Mutating a nanobody against a DUF4357 domain-containing protein

The surface covered by this nanobody ran from a helix, through a short turn, into a strand and its neighbouring loops, and it mixed acidic side chains with a few hydrophobic and basic ones. It belonged to a DUF4357 domain-containing protein from Pseudomonadota. All structures and binding effects described here were computed, and none was measured.

Target sequence: MKKQSILHCDIKGLKARGYLVPNGFLVLKGSEAVHAERPSVKKWPWPRNMRQKLLEDGALIDKDVRLEFTEDVEFSSPSAAAAVIHGGHTNGLTAWKDWKGKTLKDMGSV

Starting nanobody: QVQLVETGGGLVQPGGSLRLSCTASGFISSTYARTWYRQAPGKQRELVAVIGLSTGRTNYTDSVRGRFTISRDNTKNMVYLQMNSLKPEDTAVYYCNVALSGSWGQGTQVTVSS

Co-folded model of the target and the binder:
Amino acid sequence: MKKQSILHCDIKGLKARGYLVPNGFLVLKGSEAVHAERPSVKKWPWPRNMRQKLLEDGALIDKDVRLEFTEDVEFSSPSAAAAVIHGGHTNGLTAWKDWKGKTLKDMGSV
Amino acid sequence: QVQLVETGGGLVQPGGSLRLSCTASGFISSTYARTWYRQAPGKQRELVAVIGLSTGRTNYTDSVRGRFTISRDNTKNMVYLQMNSLKPEDTAVYYCNVALSGSWGQGTQVTVSS
Repeated sequence: MKKQSILHCDIKGLKARGYLVPNGFLVLKGSEAVHAERPSVKKWPWPRNMRQKLLEDGALIDKDVRLEFTEDVEFSSPSAAAAVIHGGHTNGLTAWKDWKGKTLKDMGSV
Repeated sequence: QVQLVETGGGLVQPGGSLRLSCTASGFISSTYARTWYRQAPGKQRELVAVIGLSTGRTNYTDSVRGRFTISRDNTKNMVYLQMNSLKPEDTAVYYCNVALSGSWGQGTQVTVSS
């Protein structure tokens, strides 16, 4: 399997790192997520539900102003990973960027 | 509101052991993992250990892995941290926490000094 480039997701000064894997998207240990959930979780609760599961497992921990991954976590898609990090519905094709700021959409990922 | 009380800290020589306890009281509806953090003077609070409440799964920061053990007693709402092979670098105030509770105890001081 060809190793993919590390992608970054940056929101409000929080940093998350990850890369594409054959069946999804891997978020790396030490990545941060916003503490507060966005209002969109009222209509689209999946990101809240997934964050709760990760907090119950200890794969996410509470560091007061942010959440932090204690281990690598594989998500079903870049959008699923981004939604957990942003605390609500998020387009993973535009949220994940390489070191030049090029998005997954820009890279021609489908 | 969750109330957290940490106990078991003290002064110990390098290589010694301590067992910390965390009592959580009040209304606890969360199934979130229980954590131990520590904060040394002039440093940010850092993760030490985490234990999943329903799964029992554990994880540790690298500097304590193999020396510290987190455990729990759900029937008593207790969480423990067994600290072996203590080093001066472990000197800190230790706090337990339940994620998103918004509550912190006063912590318990651990001092490792010859």

Residues were numbered sequentially along each chain, not by an antibody scheme. Of the nanobody's three binding loops, CDR1 lay against the target helix at Gln52, Leu55 and Glu56, CDR2 reached from target Gly58 to Glu71, and CDR3 met target His35, Leu55 and Asp62. The framework covered the target from Ile61 to Asp64.

Introduced into the starting design, T31V produced a large loss in predicted binding. Thr31 in CDR1 had rested against target Glu56 and formed a hydrogen bond with it, whereas the mutant could not be placed reliably on the target. Valine has nearly the shape of threonine but carries a methyl in place of the hydroxyl, which pointed to the hydrogen bond as the important feature.

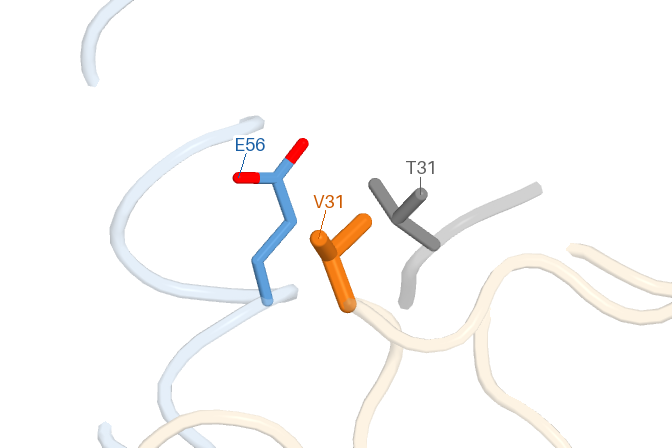
T31V beside target Glu56, with the old side chain in gray, the new one in orange and the target in blue. Only one of the repeated predictions is pictured each time, with dashes for its possible hydrogen bonds; the text follows the consensus of the predictions, so the two can differ.

Predicted affinity for the Y32G mutant went down sharply. The ring of Tyr32, also in CDR1, had lain across Gln52, Leu55 and Glu56 of the target helix. With glycine, no convincing bound arrangement emerged, probably because the broad packing surface was gone and the loop had become more flexible.

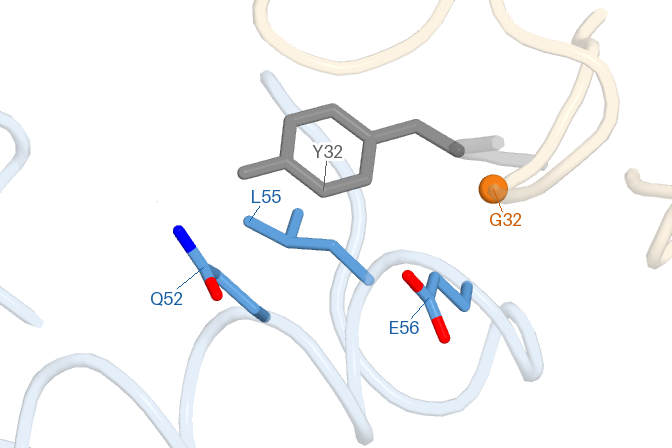
Y32G laid onto the earlier design's pose, with target Gln52, Leu55 and Glu56.

Mutant L53E, modelled against the target, showed a large loss in affinity. Leu53 in CDR2 had only grazed target Glu56, yet the mutant's position on the target became uncertain. So light a contact explained little, although a new negative charge near an acidic helix could have been repelled.

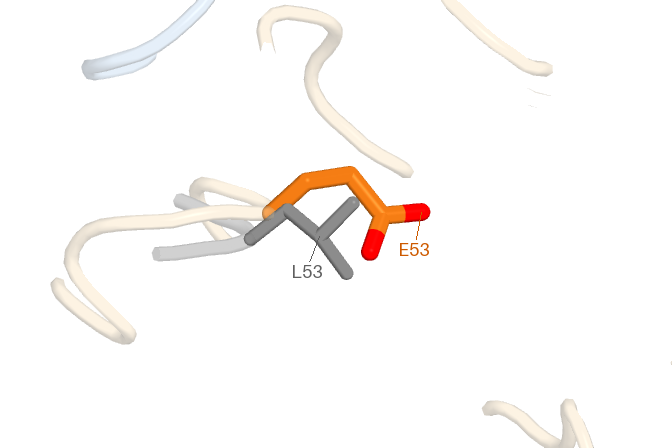
L53E, with no target residue close enough to be drawn.

Placed in CDR3 of the starting design, A99K lowered predicted binding. Ala99 had made marginal contact with target Leu55 and Asp62, and the lysine mutant gave no dependable model of the complex. Lysine can pair with aspartate, but its long side chain may not have had room here.

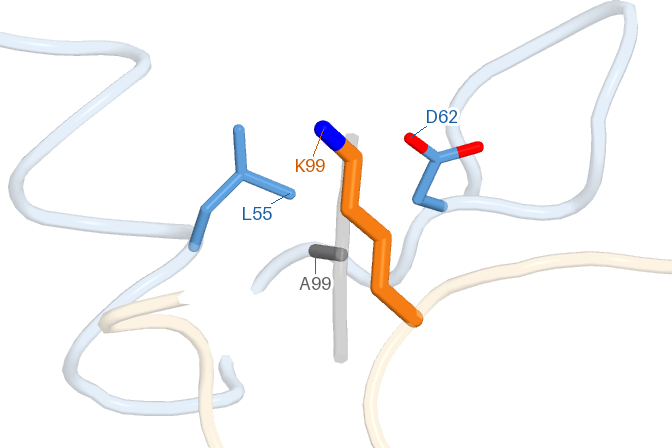
A99K with target Leu55 and Asp62.

Predicted affinity for the L100R mutant went up. Leu100 in CDR3 had packed against target His35 and Leu55. Arginine gave up that packing but formed hydrogen bonds to the side chain and backbone of His35 and a salt bridge with target Glu37, while keeping the backbone hydrogen bond to target Asp62. Nanobody Ala99 also settled against that aspartate. These gains apparently outweighed the approach to the positive charge of target Arg51. L100R was carried forward in the best design so far.

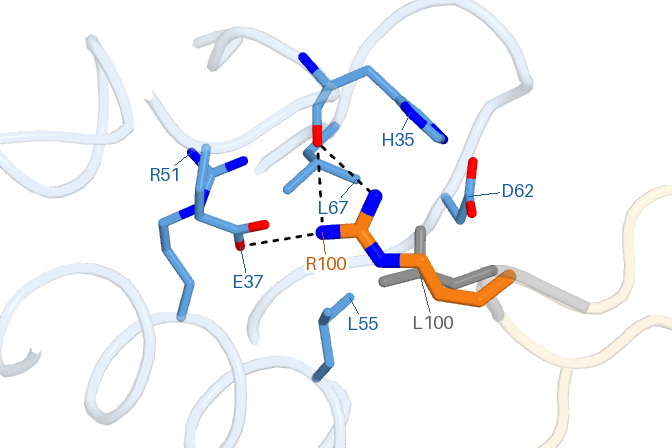
L100R with target His35, Glu37, Arg51, Leu55, Asp62 and Leu67.

Mutant A99L, built on the Arg100 design, showed a large loss in computed affinity. Where alanine had leaned on target Asp62, leucine made no lasting contact with the target. Nanobody Tyr32 also lost its packing against target Gln52 and Glu56, as did Tyr37 against target Ile61. Together with the lysine result, this suggested that bulk at position 99 disturbed the seating of the nanobody.

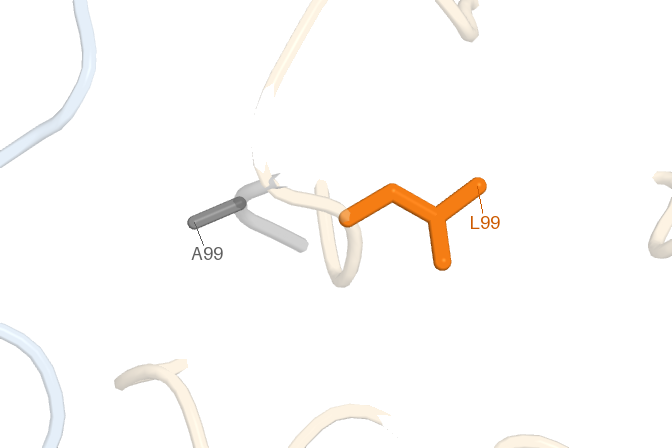
A99L, with the old binder laid onto the new pose and no target residue near enough to be drawn.

Introduced into the best design so far, S54Y produced essentially no change in predicted binding. Neither serine nor tyrosine at this CDR2 position engaged the target consistently, although nanobody Arg100 lost its hydrogen bond to the side chain of target His35. The added ring seemed to be tolerated without finding a partner, and Ser54 was retained.

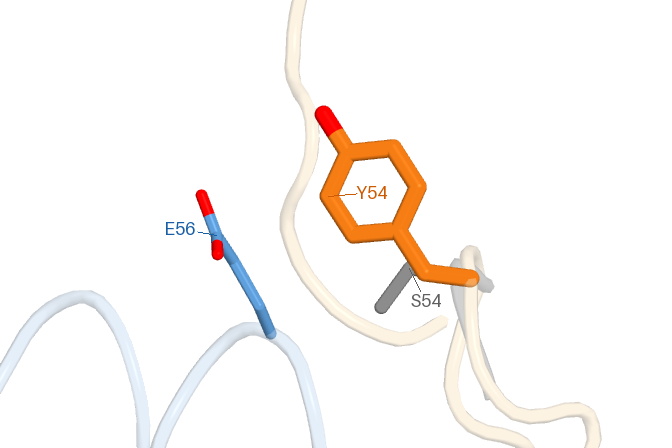
S54Y with target Glu56.

Predicted affinity for the A33H mutant fell steeply. Ala33 in CDR1 had been joined to target Leu55 by a hydrogen bond between their backbones, and the mutant had no well-defined place on the target. Such a bond requires the two main chains to come close, which probably left too little space for a histidine ring.

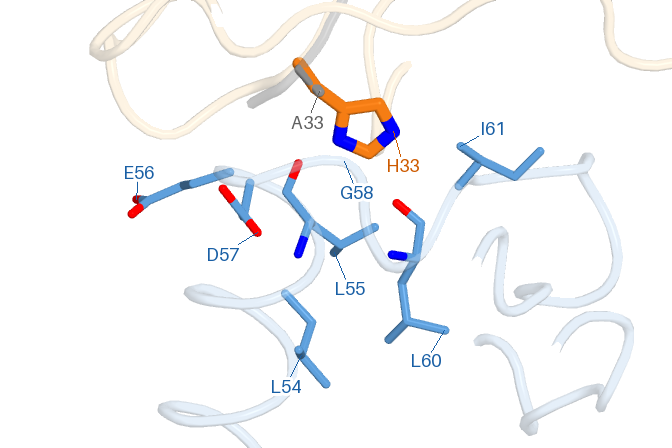
A33H laid onto the earlier design's pose, with target residues including Leu55, Glu56, Asp57 and Gly58.

Mutant V50P, compared with the best design so far, showed a large loss in modelled affinity. Val50 in CDR2 had sat against target Gly58, and with proline the complex could not be predicted with confidence. Proline lacks a backbone amide hydrogen and restricts the chain's angles, so it may have distorted the base of the loop as well as changing that contact.

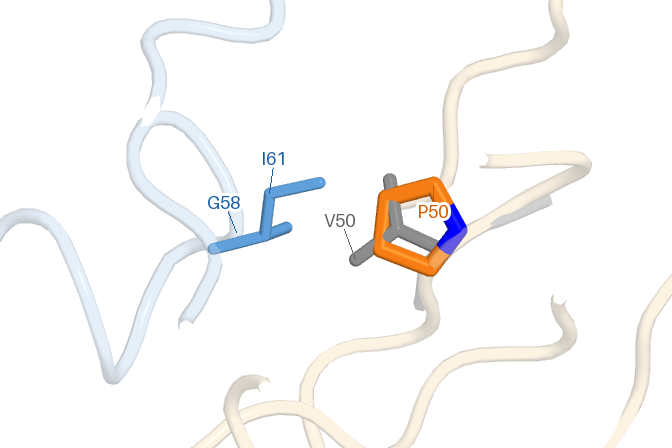
V50P laid onto the earlier design's pose, with target Gly58 and Ile61.

Added to the Arg100 design, T55R produced a large drop in predicted binding. Thr55 in CDR2 had just brushed target Asp57, and arginine found no stable partner despite its opposite charge. Elsewhere, nanobody Tyr37 and Ala99 lost their packing against target Ile61 and Asp62, respectively, and Trp104 lost its hydrogen bond to target Asp64. The local contacts did not explain why the effect spread so far.

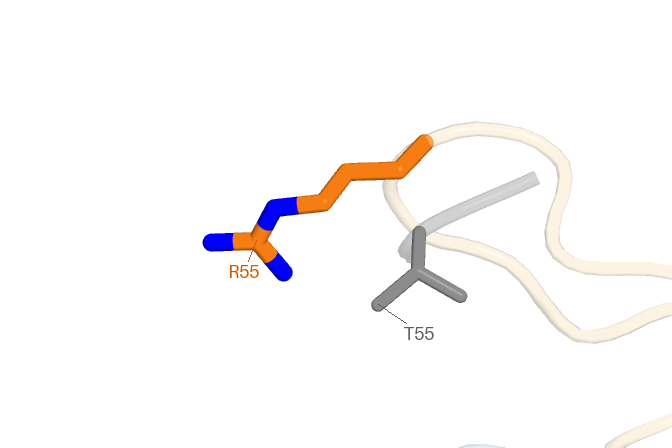
T55R, with the old binder laid onto the new pose and no target residue close enough to be drawn.

Predicted affinity for the A33P mutant went down by a wide margin. No trustworthy bound model remained to show the backbone hydrogen bond that Ala33 had made with target Leu55. Proline cannot donate such a bond, and its ring could also have reshaped CDR1. Both histidine and proline thus seemed incompatible with the close approach of the two backbones.

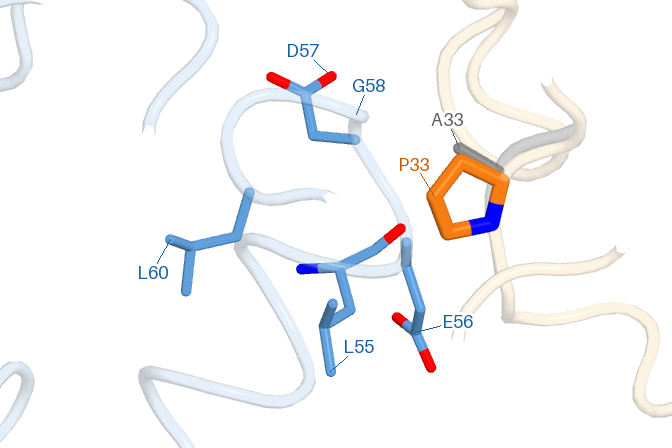
A33P laid onto the earlier design's pose, with target Leu55, Glu56, Asp57, Gly58 and Leu60.

Mutant R57K, modelled against the target, showed a gain in affinity. Arg57 in CDR2 had formed a salt bridge with target Glu71. Lysine kept that bridge, added one with target Asp57 and packed against the aspartate as well. Because the charge was unchanged, the benefit probably came from geometry, with the slimmer side chain fitting between the two acids. R57K joined L100R in the best design so far.

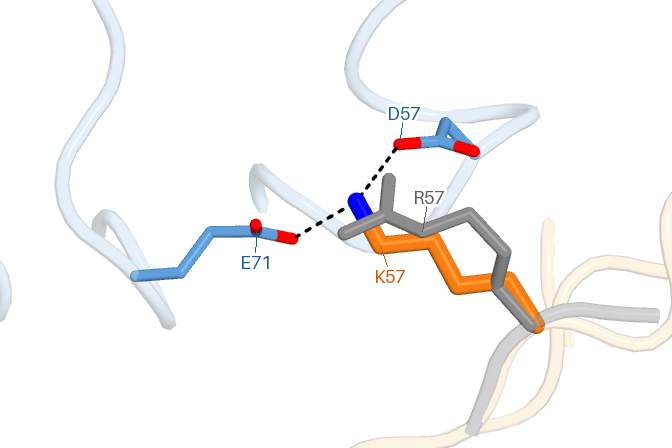
R57K with target Asp57 and Glu71.

Introduced into this double mutant, R100L produced a large loss in predicted binding. Restoring leucine kept the backbone hydrogen bond to target Asp62 and recovered packing against target Leu55. However, it removed the salt bridge with target Glu37 and all contact with target His35, which by now included packing. Nanobody Val50 also came away from target Gly58, and Ala99 from target Asp62. The hydrophobic contact appeared to be a poor substitute for the polar network, and Arg100 stayed.

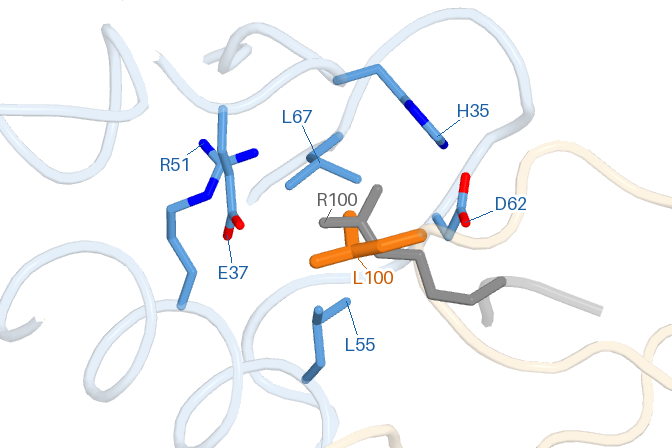
R100L with target His35, Glu37, Arg51, Leu55, Asp62 and Leu67.

Predicted affinity for the G52A mutant rose. Gly52 in CDR2 had lain just within reach of target Glu56 and Asp57, and alanine packed against Asp57. Nanobody Ala99 gained contact with target Leu55, while Val50 lost contact with target Gly58. The added methyl probably filled a small gap and may also have stiffened the loop. G52A was carried forward with R57K and L100R.

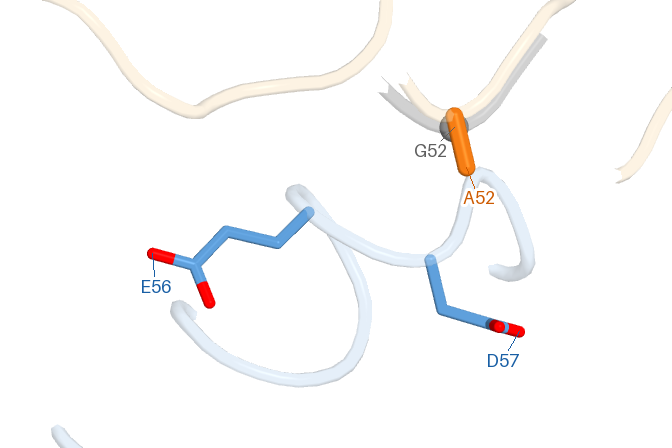
G52A with target Glu56 and Asp57.

Mutant R100L, now built on the design containing Ala52, showed a large loss in computed affinity. Leucine again kept the backbone bond to target Asp62 and traded target His35 and Glu37 for Leu55, while nanobody Ala99 lost its packing against both Leu55 and Asp62. The repeat suggested that arginine, besides making its own contacts, helped hold its neighbour against the target.

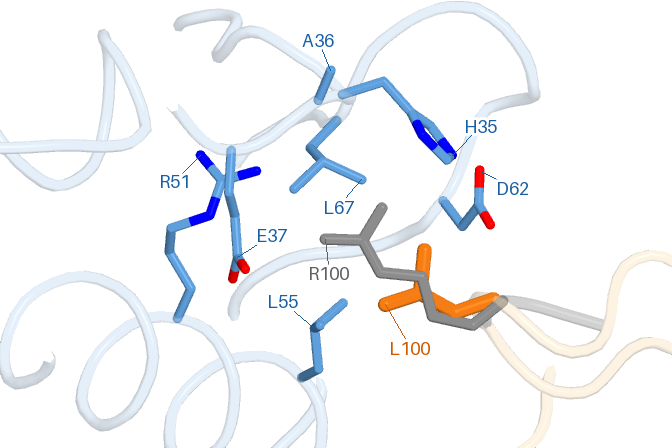
R100L with target His35, Ala36, Glu37, Arg51, Leu55, Asp62 and Leu67.

Made in the best design so far, R100W greatly weakened predicted binding. Arginine had linked CDR3 to target His35, Glu37 and Asp62, whereas the tryptophan mutant could not be positioned with any certainty. Tryptophan is large and can donate a hydrogen bond, but it is rigid and uncharged, so size alone was apparently not what this site required.

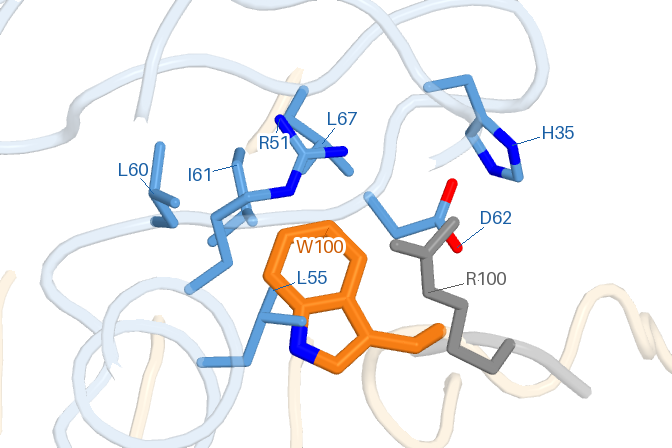
R100W laid onto the earlier design's pose, with target residues including His35, Arg51, Leu55 and Asp62.

Predicted affinity for the Y32S mutant dropped heavily. Nanobody Tyr32 had still covered target Gln52, Leu55 and Glu56, and with serine the binding mode was unresolved. Serine retains a hydroxyl and is less flexible than glycine, so the missing ring was the simplest explanation for both results at this position.

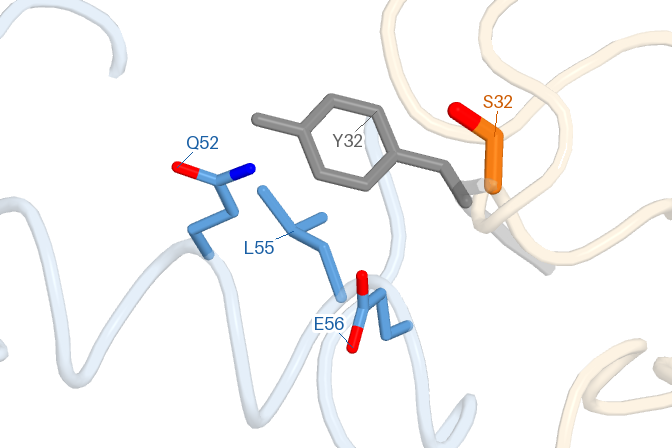
Y32S with target Gln52, Leu55 and Glu56.

The best design overall carried G52A, R57K and L100R. It was predicted to bind far better than the starting nanobody, and its interface was modelled with confidence.

Final nanobody: QVQLVETGGGLVQPGGSLRLSCTASGFISSTYARTWYRQAPGKQRELVAVIALSTGKTNYTDSVRGRFTISRDNTKNMVYLQMNSLKPEDTAVYYCNVARSGSWGQGTQVTVSS

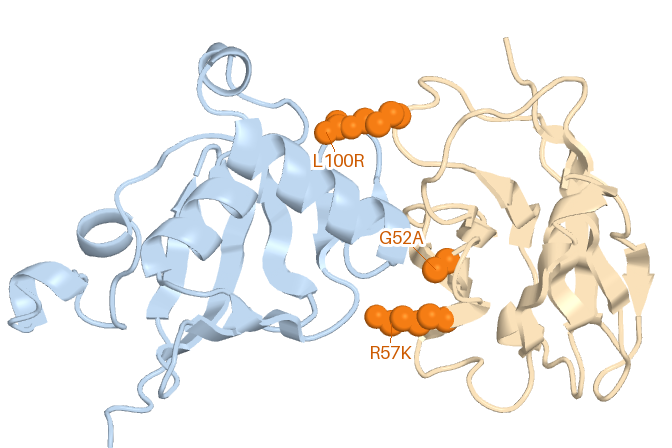
The whole final complex, with the target in pale blue, the binder in pale orange and the side chains that differ from the start as orange spheres.

Against this target, the predictions favored positive charges placed precisely at the acidic groups: binder Arg100 reaching target Glu37 and His35, and binder Lys57 bridging target Asp57 and Glu71. Along the target helix they favored a hydroxyl at binder position 31, an aromatic ring at 32 and a small residue with an available backbone at 33. Alanine also suited the close fits at binder positions 52 and 99. The framework, which was never mutated, completed the interface, with Tyr37 and Leu47 on target Ile61 and with Arg45 and Trp104 on target Asp64.

The predictions disfavored bulk at binder positions 33 and 99, proline at 33 and 50, a small side chain at 32, and leucine or tryptophan at 100. They also disfavored glutamate at 53 and arginine at 55. Even on this acidic surface, added positive charge improved predicted binding only where the side chain actually reached a partner.